# Design review: an antibody Fv against a DUF5615 family PIN-like protein

The target is a bacterial PIN-like protein of the DUF5615 family, possibly a single domain of it. The site spans helices, strands and loops, and mixes charged side chains, hydrophobic patches and exposed backbone.

Target sequence: MKLLFDQNISPRLVRRLADIYADSIHIREIGLRDADDSVIWDYAKLHDFTIVSKDSDFQQRSLLYGSPPKFIWLRVGN

Starting Fv: VH: QVQLVESGGGVVQPGRSLRLSCAASGFTFEDKNMHWVRQAPGKGLEWVAIIRNFAGIEYYADSVKGRFTISRDNSKNTLHLQMNSLRAEDTAIYYCARLGVKTSGPHVYYFLDVWGQGTTVTVSS VL: QSVLTQPPSVSEAPRQRVTISCSGSSSNIRNSGINWYQQFPGKAPKLLIYYNNKRPSGVSDRFSGSKSGTSASLAISGLQSEDEAYYYCAATKFPSLIPVFGGGTKLTVL

Here is the predicted structure of the unmutated complex.
């Protein structure tokens, strides 16, 4: 499983999960930090990533369009 | 003007160490994935190491794993390569290179868009 | 893991067209596309073509690229003596972002 971490996911979590999900990447590492959610969604679909985000906009897209891509919504307070 | 300038090369005996530096200017250094690429005399390009920007994840070529360490100091806009246990086959020009990114809708393209001039490392007895 | 194979050298007369091939096997070529770098002796490589056929600003339209399956080509039309250089194809592994270089092709303008 490949994870694409959205802007609101910390570098510490990305680093820790890299040992488990070696092919996972943060949107800042691929030049997408300023991209619209639609661009990130289409990118994840094209490259078979599961999106990880705290952003409700990706949850709304998941409900409207379904998978792919898969989506993991982190609803934890930080 | 976007620029990368390597330094720290020299002539050393096998088994010794060198530390290369790459000074970056003209762009937001912390936002870029950075590479070292080397070229032995009369030979082609060989990728050495990458340090990714956000989480600082590193990858190394098999030929240098355990001996070389890539690092970055974003406060000083510098990239480094610590080279330990140097061997004759490490003799090369070492280039610092920036990973460029272009986007077109959902498509993202990757290439090494900025290269330094290189610094020469010679390992000989 | 994938090896990109280029001819060691090509040559052609001035004002003619030359093609440099780059072949590989694997998803790296299919997924990330092929970049081309130009290197003059004693100088650093320079990006010439990205993603198979796209030219960065400042690269002459005499340089063009194409890709079909696991094979890519760089074409140079209207050859000039200043085109004499080494040319490297490369792919970018994803998601590690690691480049894989071909062995390089020396272009001689006769």
């Amino acid at each position: 499983m490949k994870l694409l971490f959205d802007q609101n996911i910390s570098p510490r979590l990305v680093r820790r999960l890299a040992d488990i999900y070696a092919d996972s990447i943060h949107i800042r590492e691929i030049g997408l930090r300023d991209a619209d959610d639609s661009v990130i969604w289409d990118y994840a679909k094209l490259h078979d990533f599961t999106i990880v985000s705290k952003d409700s906009d990706f949850q709304q897209r998941s409900l409207l369009y379904g998978s792919p891509p898969k989506f993991i919504w982190l609803r934890v307070g930080n | 003007q976007v620029q990368l300038v390597e330094s720290g090369g020299g002539v050393v005996q096998p088994g010794r160490s060198l530390r290369l530096s790459c000074a970056a200017s003209g762009f937001t250094f912390e936002d870029k994935n950075m590479h070292w690429v080397r070229q032995a005399p009369g030979k082609g390009l060989e990728w050495v190491a990458i340090i990714r920007n956000f989480a600082g994840i590193e990858y190394y070529a098999d030929s240098v794993k355990g001996r070389f360490t890539i690092s970055r100091d974003n406060s000083k806009n510098t990239l480094h390569l610590q080279m330990n246990s140097l061997r004759a086959e490490d003799t090369a020009i070492y280039y610092c290179a920036r990973l460029g990114v272009k986007t077109s809708g959902p498509h993202v393209y990757y290439f090494l868009d900025v290269w330094g001039q290189g610094t020469t490392v010679t390992v000989s007895s | 893991q994938s090896v990109l194979t280029q001819p060691p050298s090509v040559s052609e007369a001035p004002r003619q067209r030359v093609t440099i091939s780059c072949s590989g096997s694997s998803s790296n070529i299919r997924n990330s596309g092929i970049n081309w770098y130009q290197q003059f002796p004693g100088k650093a490589p320079k990006l010439l073509i990205y993603y198979n056929n796209k030219r960065p600003s400042g690269v002459s339209d005499r340089f063009s690229g194409s890709k079909s399956g696991t094979s890519a080509s760089l074409a140079i039309s209207g050859l000039q003596s200043e085109d004499e250089a080494y040319y490297y194809c490369a792919a970018t592994k994803f998601p590690s972002l690691i480049p894989v270089f071909g062995g390089g092709t020396k272009l001689t303008v006769l």

Numbering is sequential along each chain, with no antibody scheme applied. Every structure and binding outcome here comes from computation, not measurement. Each design is built on, and compared with, the best so far, called the parent.

## Design 1

The swaps are heavy-chain N33->E + I57->L. In CDR-H1, N33 hydrogen-bonds to the backbone of target E29, and in CDR-H2, I57 rests against target A18. The predicted effect is negative. No reliable pose emerges, though a glutamate beside target E29 could plausibly cause repulsion.

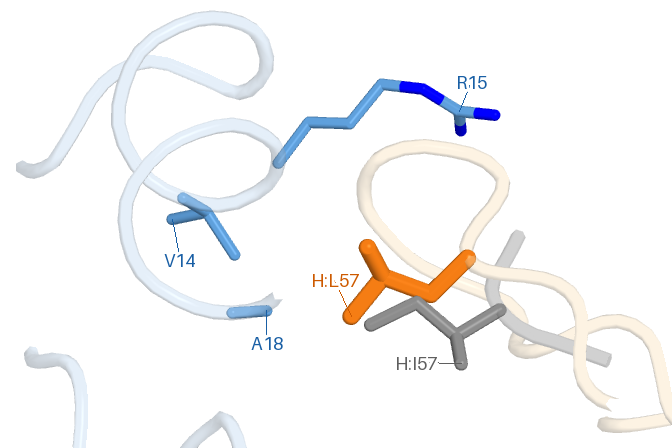
Heavy-chain I57->L near target V14, R15 and A18, with the old side chain gray, the new one orange and target residues blue. Here and below, any dashes link polar atoms that lie close in one sampled model; the text counts only contacts that most of the models share.

## Design 2

This design combines heavy-chain R52->V + I57->F + Y110->F. R52 salt-bridges target E29, bonds to the S24 backbone and touches I25. Heavy-chain I57 meets target A18, while heavy-chain Y110 contacts target I30 and hydrogen-bonds to Y43. A weaker binder is expected. Its placement is uncertain, but losing the arginine's charge and the tyrosine's hydroxyl may contribute.

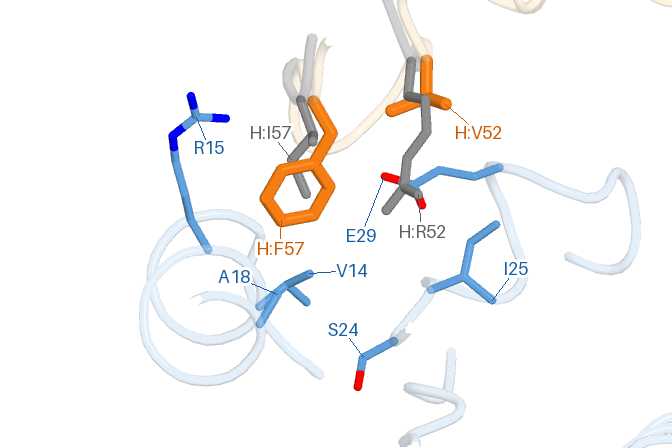
Heavy-chain I57->F + R52->V with target V14, R15, A18, S24, I25 and E29.

## Design 3

Heavy-chain N53->R + Y59->H replaces residues that hydrogen-bond to the target backbone at R28 and A22, respectively. The pair is predicted to be damaging. Without a dependable pose, the cause stays open.

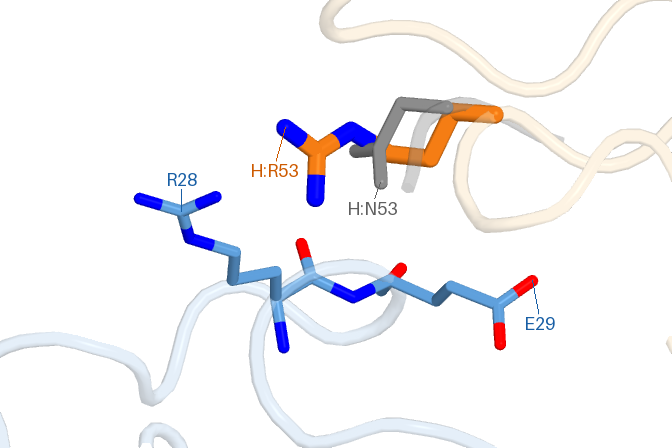
Heavy-chain N53->R beside target R28 and E29.

## Design 4

Next is heavy-chain A55->S + V101->Y. A55 lies against target V14 and bonds through its backbone to R15. In CDR-H3, V101 only grazes target I30 and G31.

The predicted effect is strongly positive, and this becomes the parent. Serine keeps alanine's contacts and adds side-chain and backbone hydrogen bonds to target E29, while tyrosine settles against target G31. Both a small polar anchor and a ring covering exposed glycine could help, and their shares cannot be separated.

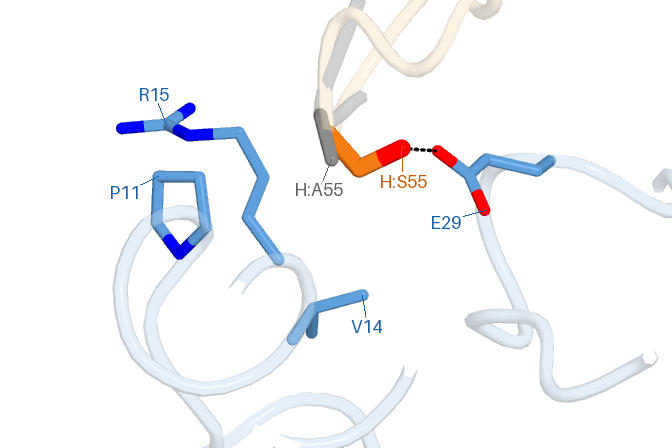
Heavy-chain A55->S among target P11, V14, R15 and E29.

## Design 5

The swaps are heavy-chain F54->Y + P106->Y. F54 nestles among target S10, P11, H26, R28 and E29, whereas the CDR-H3 proline hardly reaches target D42, Y43 and L46.

This is expected to be a stronger binder, and both swaps carry forward. Heavy-chain Y54 keeps the ring contacts and adds a hydrogen bond to the backbone of target I9. Heavy-chain Y106 lies along target V39, D42 and L46. The new bond, better helix coverage or both may explain the gain.

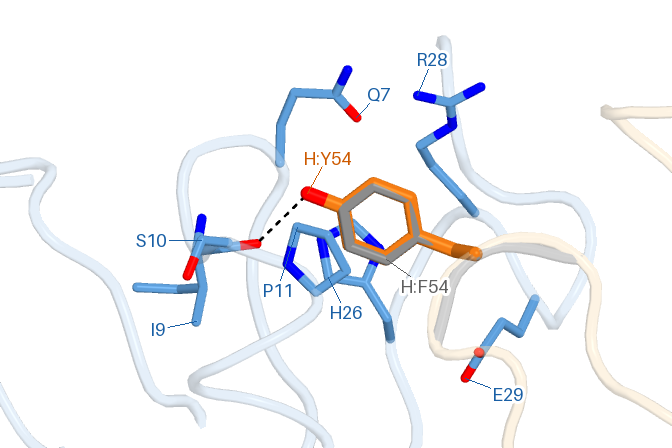
Heavy-chain F54->Y with target I9, S10, P11, H26, R28 and E29.

## Design 6

Heavy-chain S55->G + Y101->D comes with light-chain F94->L. The serine engages target V14, R15 and E29, the tyrosine covers G31, and the CDR-L3 phenylalanine meets target Y43, H47 and F49. The combination is predicted to destabilize the complex greatly. All the replacements make only glancing contact, suggesting that too much packing and hydrogen bonding disappears at once.

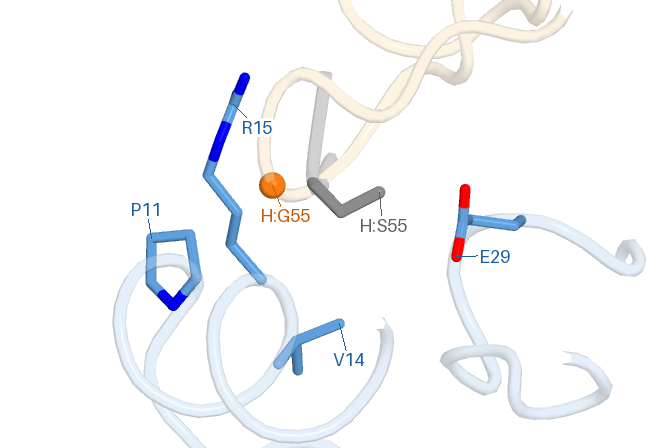
Heavy-chain S55->G near target P11, V14, R15 and E29.

## Design 7

Here heavy-chain S55->R + light-chain F94->N changes the serine bonded to target E29 and the ring against target Y43, H47 and F49. A much weaker binder is expected. The new arginine reaches target E29 and the S24 backbone, but heavy-chain R52 loses its own S24 bond and its packing, so the arginines probably compete. The asparagine bonds to target Y43 but leaves F49 untouched.

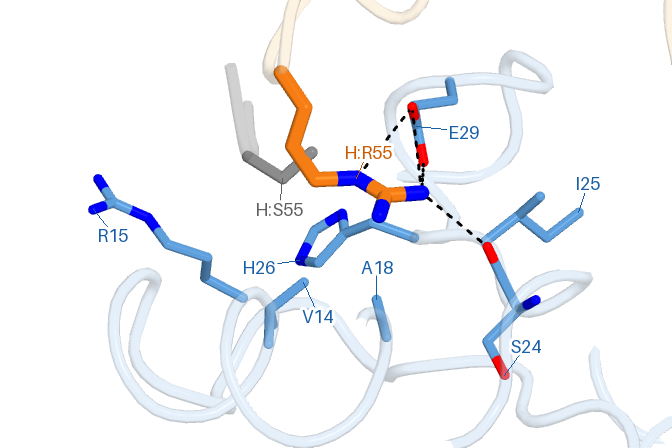
Heavy-chain S55->R with target V14, R15, S24, I25 and E29.

## Design 8

Heavy-chain S55->R + light-chain P95->I alters the same serine and a proline resting on target D23 and F49. The predicted effect is sharply negative. No trustworthy pose results, although crowding around heavy-chain position 55 would be consistent with design 7.

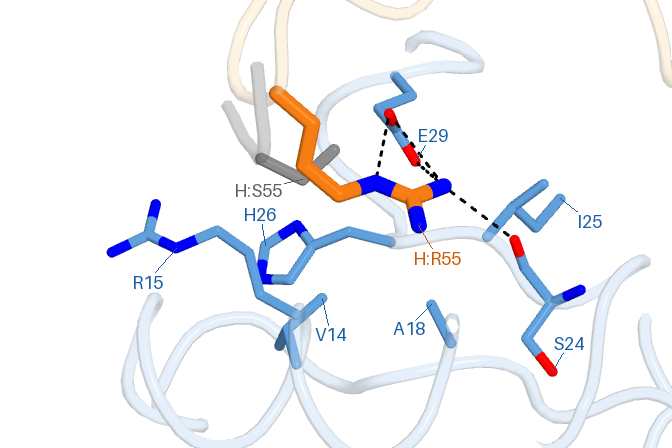
Heavy-chain S55->R near target V14, R15, A18, H26 and E29.

## Design 9

This design makes heavy-chain N53->Y + Y110->R. N53 bonds to the target R28 backbone and touches E29. Heavy-chain Y110 leans on target I30 and hydrogen-bonds to its backbone and to Y43.

The swaps are predicted to destabilize the complex. Arginine preserves the hydrogen bonds but not the packing against target I30. The new tyrosine engages target R28, which loses its salt bridge to heavy-chain D31, and heavy-chain V108 leaves target Y43. These losses may outweigh the additions.

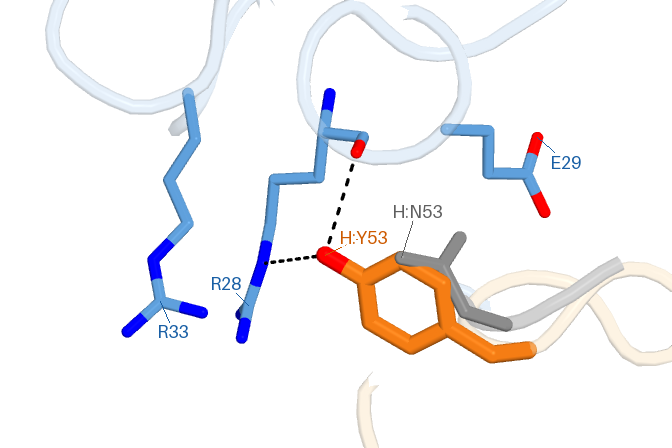
Heavy-chain N53->Y beside target R28, E29 and R33.

## Design 10

In heavy-chain G105->L + light-chain P95->E, the original glycine skims target V39 and the proline contacts D23 and F49. The result is expected to be a weaker binder. Glutamate gains a salt bridge to target K2, while leucine adds little. Nearby, heavy-chain Y106 releases target L46, and heavy-chain Y110 and light-chain F94 lose contacts with target Y43, which likely costs more than the bridge returns.

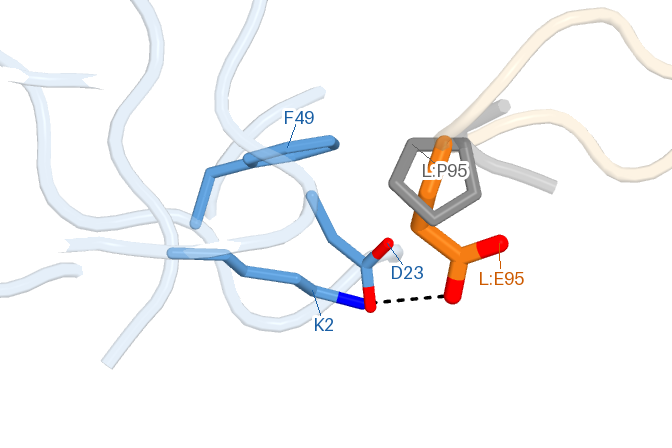
Light-chain P95->E with target K2, D23 and F49.

## Design 11

Heavy-chain Y54->P + S55->G replaces the ring seated between target P11 and H26, along with the serine bonded to E29. These swaps are predicted to be damaging. Proline retains only target H26 and R28, glycine makes scant contact, and heavy-chain R52 loses packing. A new salt bridge from heavy-chain E58 to target R15 apparently cannot compensate.

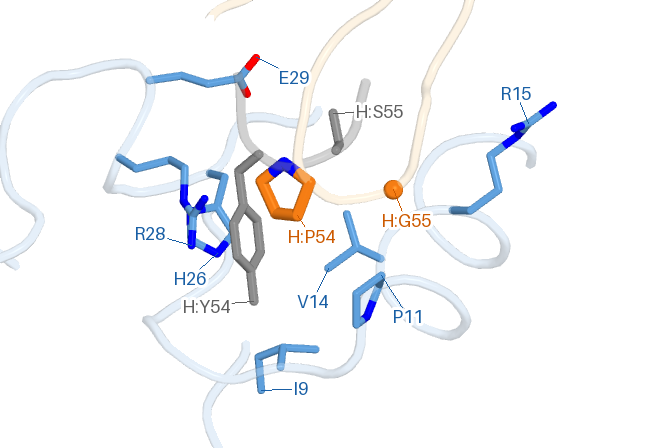
Heavy-chain Y54->P + S55->G among target I9, P11, V14, R15, H26, R28 and E29.

## Design 12

The swaps are heavy-chain R52->Q + I57->M. R52 pairs with target E29 and bonds to the S24 backbone, and heavy-chain I57 now lies against target R15. The predicted effect is negative. Both replacements maintain the packing, but glutamine forms neither the salt bridge nor the backbone bond, which is the likeliest explanation.

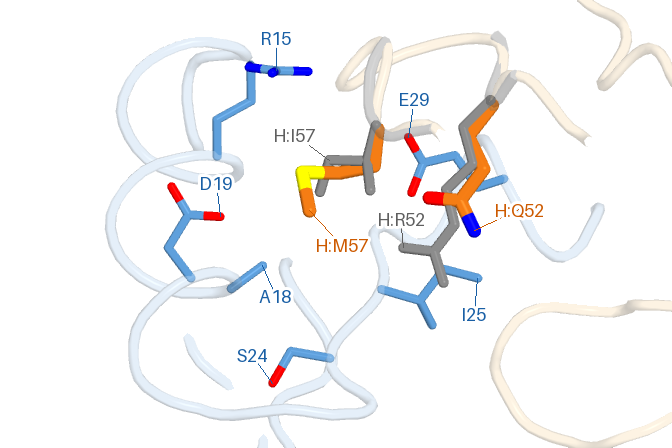
Heavy-chain R52->Q + I57->M with target R15, A18, S24, I25 and E29.

## Design 13

Heavy-chain N33->Q + Y54->F changes residues bonded to the target backbone at E29 and I9, respectively. The pair is predicted to be tolerated, with essentially no change, and the parent stays. Glutamine keeps its bond. Phenylalanine keeps the packing, loses the bond to target I9 and gains a backbone bond to E29, suggesting that the ring matters more than the hydroxyl.

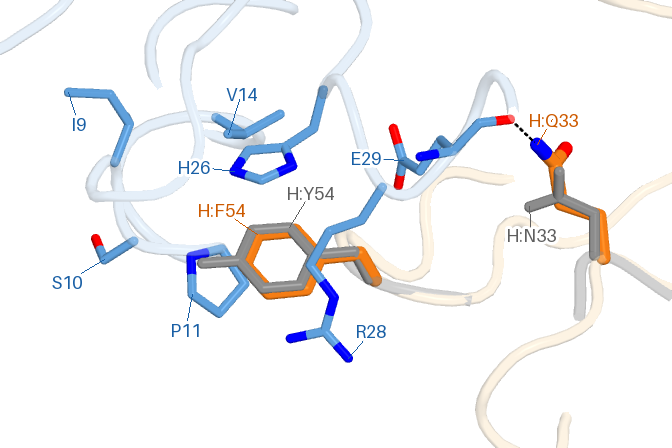
Heavy-chain Y54->F + N33->Q near target I9, P11, H26, R28 and E29.

## Design 14

This design combines heavy-chain Y54->L + Y101->F + Y106->L. In order, these tyrosines cover the target surface around P11, target G31, and the helix bearing V39, D42 and L46.

The swaps are predicted to be severely damaging. Heavy-chain L54 loses target I9 and S10, and heavy-chain L106 misses target L46, while phenylalanine still covers G31. Target Y43 also loses contacts with heavy-chain V108 and Y110. Leucine probably lacks the reach of the rings, though no swap is isolated.

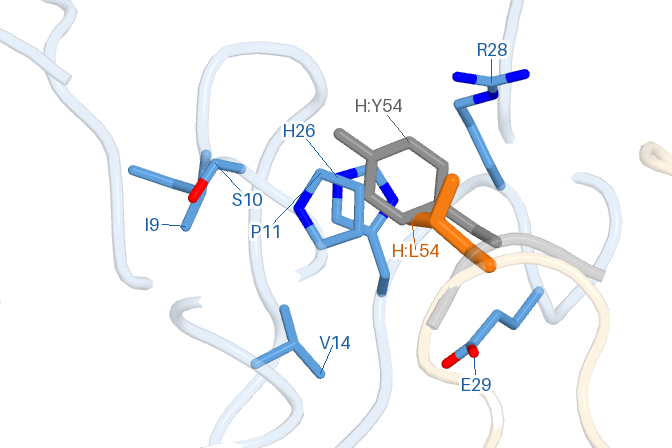
Heavy-chain Y54->L with target I9, S10, P11, H26, R28 and E29.

## Design 15

Heavy-chain S55->T + Y110->R replaces the serine at target E29 and the tyrosine bridging target I30 and Y43. A weaker binder is predicted. Both replacements preserve the earlier interactions, so the contacts offer no clear explanation. Threonine's extra methyl may nudge heavy-chain Y54, which loses target S10, or arginine may suit its hydrophobic surroundings poorly.

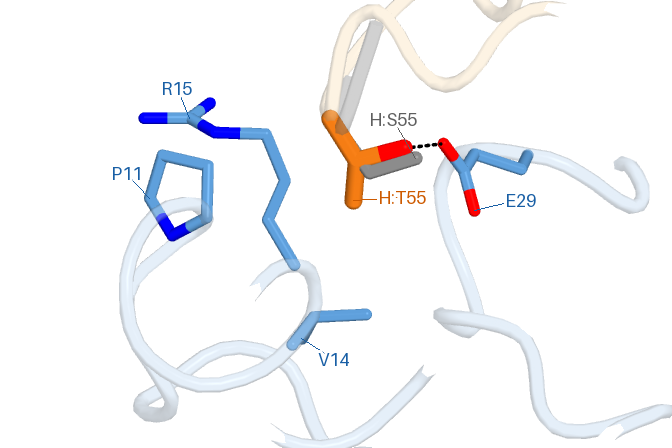
Heavy-chain S55->T among target P11, V14, R15 and E29.

## Design 16

Next is heavy-chain N33->K + G56->N + Y101->H. The asparagine bonds to the target E29 backbone, the glycine brushes E29, and the tyrosine covers G31. The predicted effect is strongly negative. Lysine adds a salt bridge to target E29, the new asparagine's backbone bonds to R15, and histidine stays on G31. However, heavy-chain R52 loses its packing and heavy-chain D31 its bridge to target R28, perhaps reflecting crowding around E29.

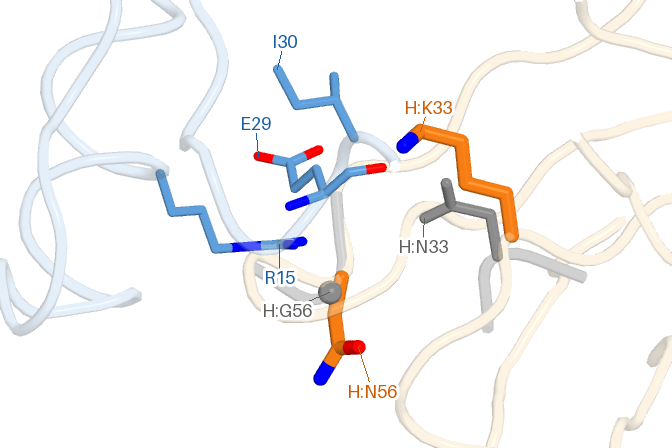
Heavy-chain N33->K + G56->N beside target R15, E29 and I30.

## Design 17

Heavy-chain Y110->L comes with light-chain F94->L + S96->T. The tyrosine engages target I30 and Y43, the phenylalanine meets Y43, H47 and F49, and the serine has no consistent target contact.

The combination is predicted to be advantageous and becomes the parent. Heavy-chain L110 gives up the hydrogen bonds but stays against target I30, where heavy-chain Y101 and V108 now join it. Light-chain L94 retains target H47 and F49, and light-chain T96 reaches target D23. Closer hydrophobic packing may outweigh the losses, which include the salt bridges of heavy-chain D31.

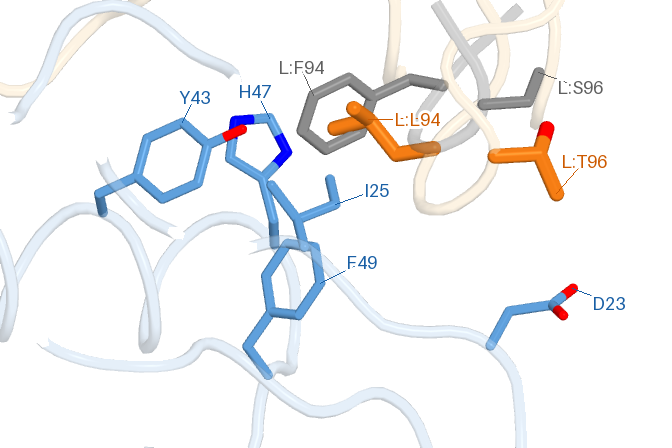
Light-chain F94->L + S96->T with target D23, I25, Y43, H47 and F49.

## Design 18

Heavy-chain L110->P + light-chain L97->T changes leucines that both contact target I30, the latter also touching I25. The pair is predicted to destabilize the complex. Proline makes no lasting contact, and threonine scarcely reaches target I30. Heavy-chain D31 regains its salt bridges, which suggests that they are worth less than the lost packing.

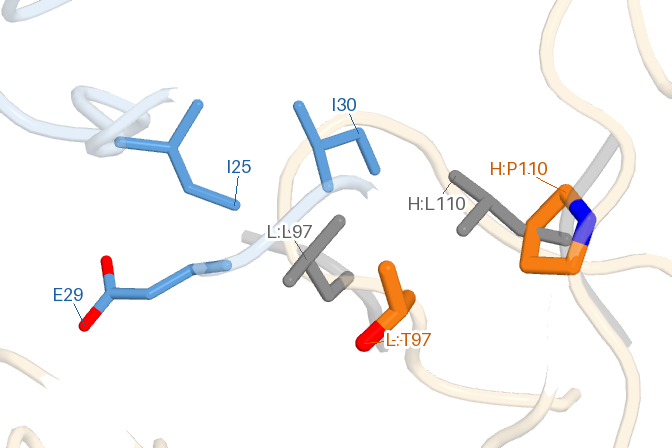
Light-chain L97->T + heavy-chain L110->P near target I25, E29 and I30.

## The best design

Design 17 is best overall. Its interface is modelled confidently, and it is expected to be a much stronger binder than the starting Fv. It carries heavy-chain F54->Y + A55->S + V101->Y + P106->Y + Y110->L and light-chain F94->L + S96->T.

Final Fv: VH: QVQLVESGGGVVQPGRSLRLSCAASGFTFEDKNMHWVRQAPGKGLEWVAIIRNYSGIEYYADSVKGRFTISRDNSKNTLHLQMNSLRAEDTAIYYCARLGYKTSGYHVYLFLDVWGQGTTVTVSS VL: QSVLTQPPSVSEAPRQRVTISCSGSSSNIRNSGINWYQQFPGKAPKLLIYYNNKRPSGVSDRFSGSKSGTSASLAISGLQSEDEAYYYCAATKLPTLIPVFGGGTKLTVL

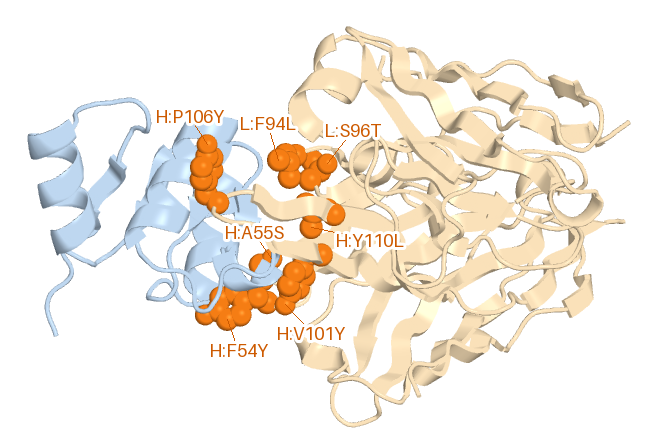
The whole final complex, with the target pale blue, the binder pale orange and side chains that differ from the start as orange spheres.

## What this target wants

Because swaps always come in groups, preferences at single positions are inferences. Around target E29, the predictions favor a closely fitted heavy-chain polar network: arginine at 52 for the salt bridge, a small hydroxyl-bearing serine at 55, and neutral amides at 33 and 53 for bonds to the target backbone.

They also favor heavy-chain aromatic rings, with tyrosine or phenylalanine at 54 against target P11 and H26, tyrosine at 101 over target G31, and tyrosine at 106 along target V39, D42 and L46.

Target I30 appears best enclosed by hydrophobic side chains, notably heavy-chain V108 and L110 and light-chain L97. Light-chain leucine or phenylalanine at 94 covers target H47 and F49, while light-chain P95 and T96 meet target D23.

The predictions argue against adding charged residues around target E29, putting glycine or a larger side chain than serine at heavy-chain 55, shrinking the rings at heavy-chain 54 and 106, and trading packing for peripheral salt bridges.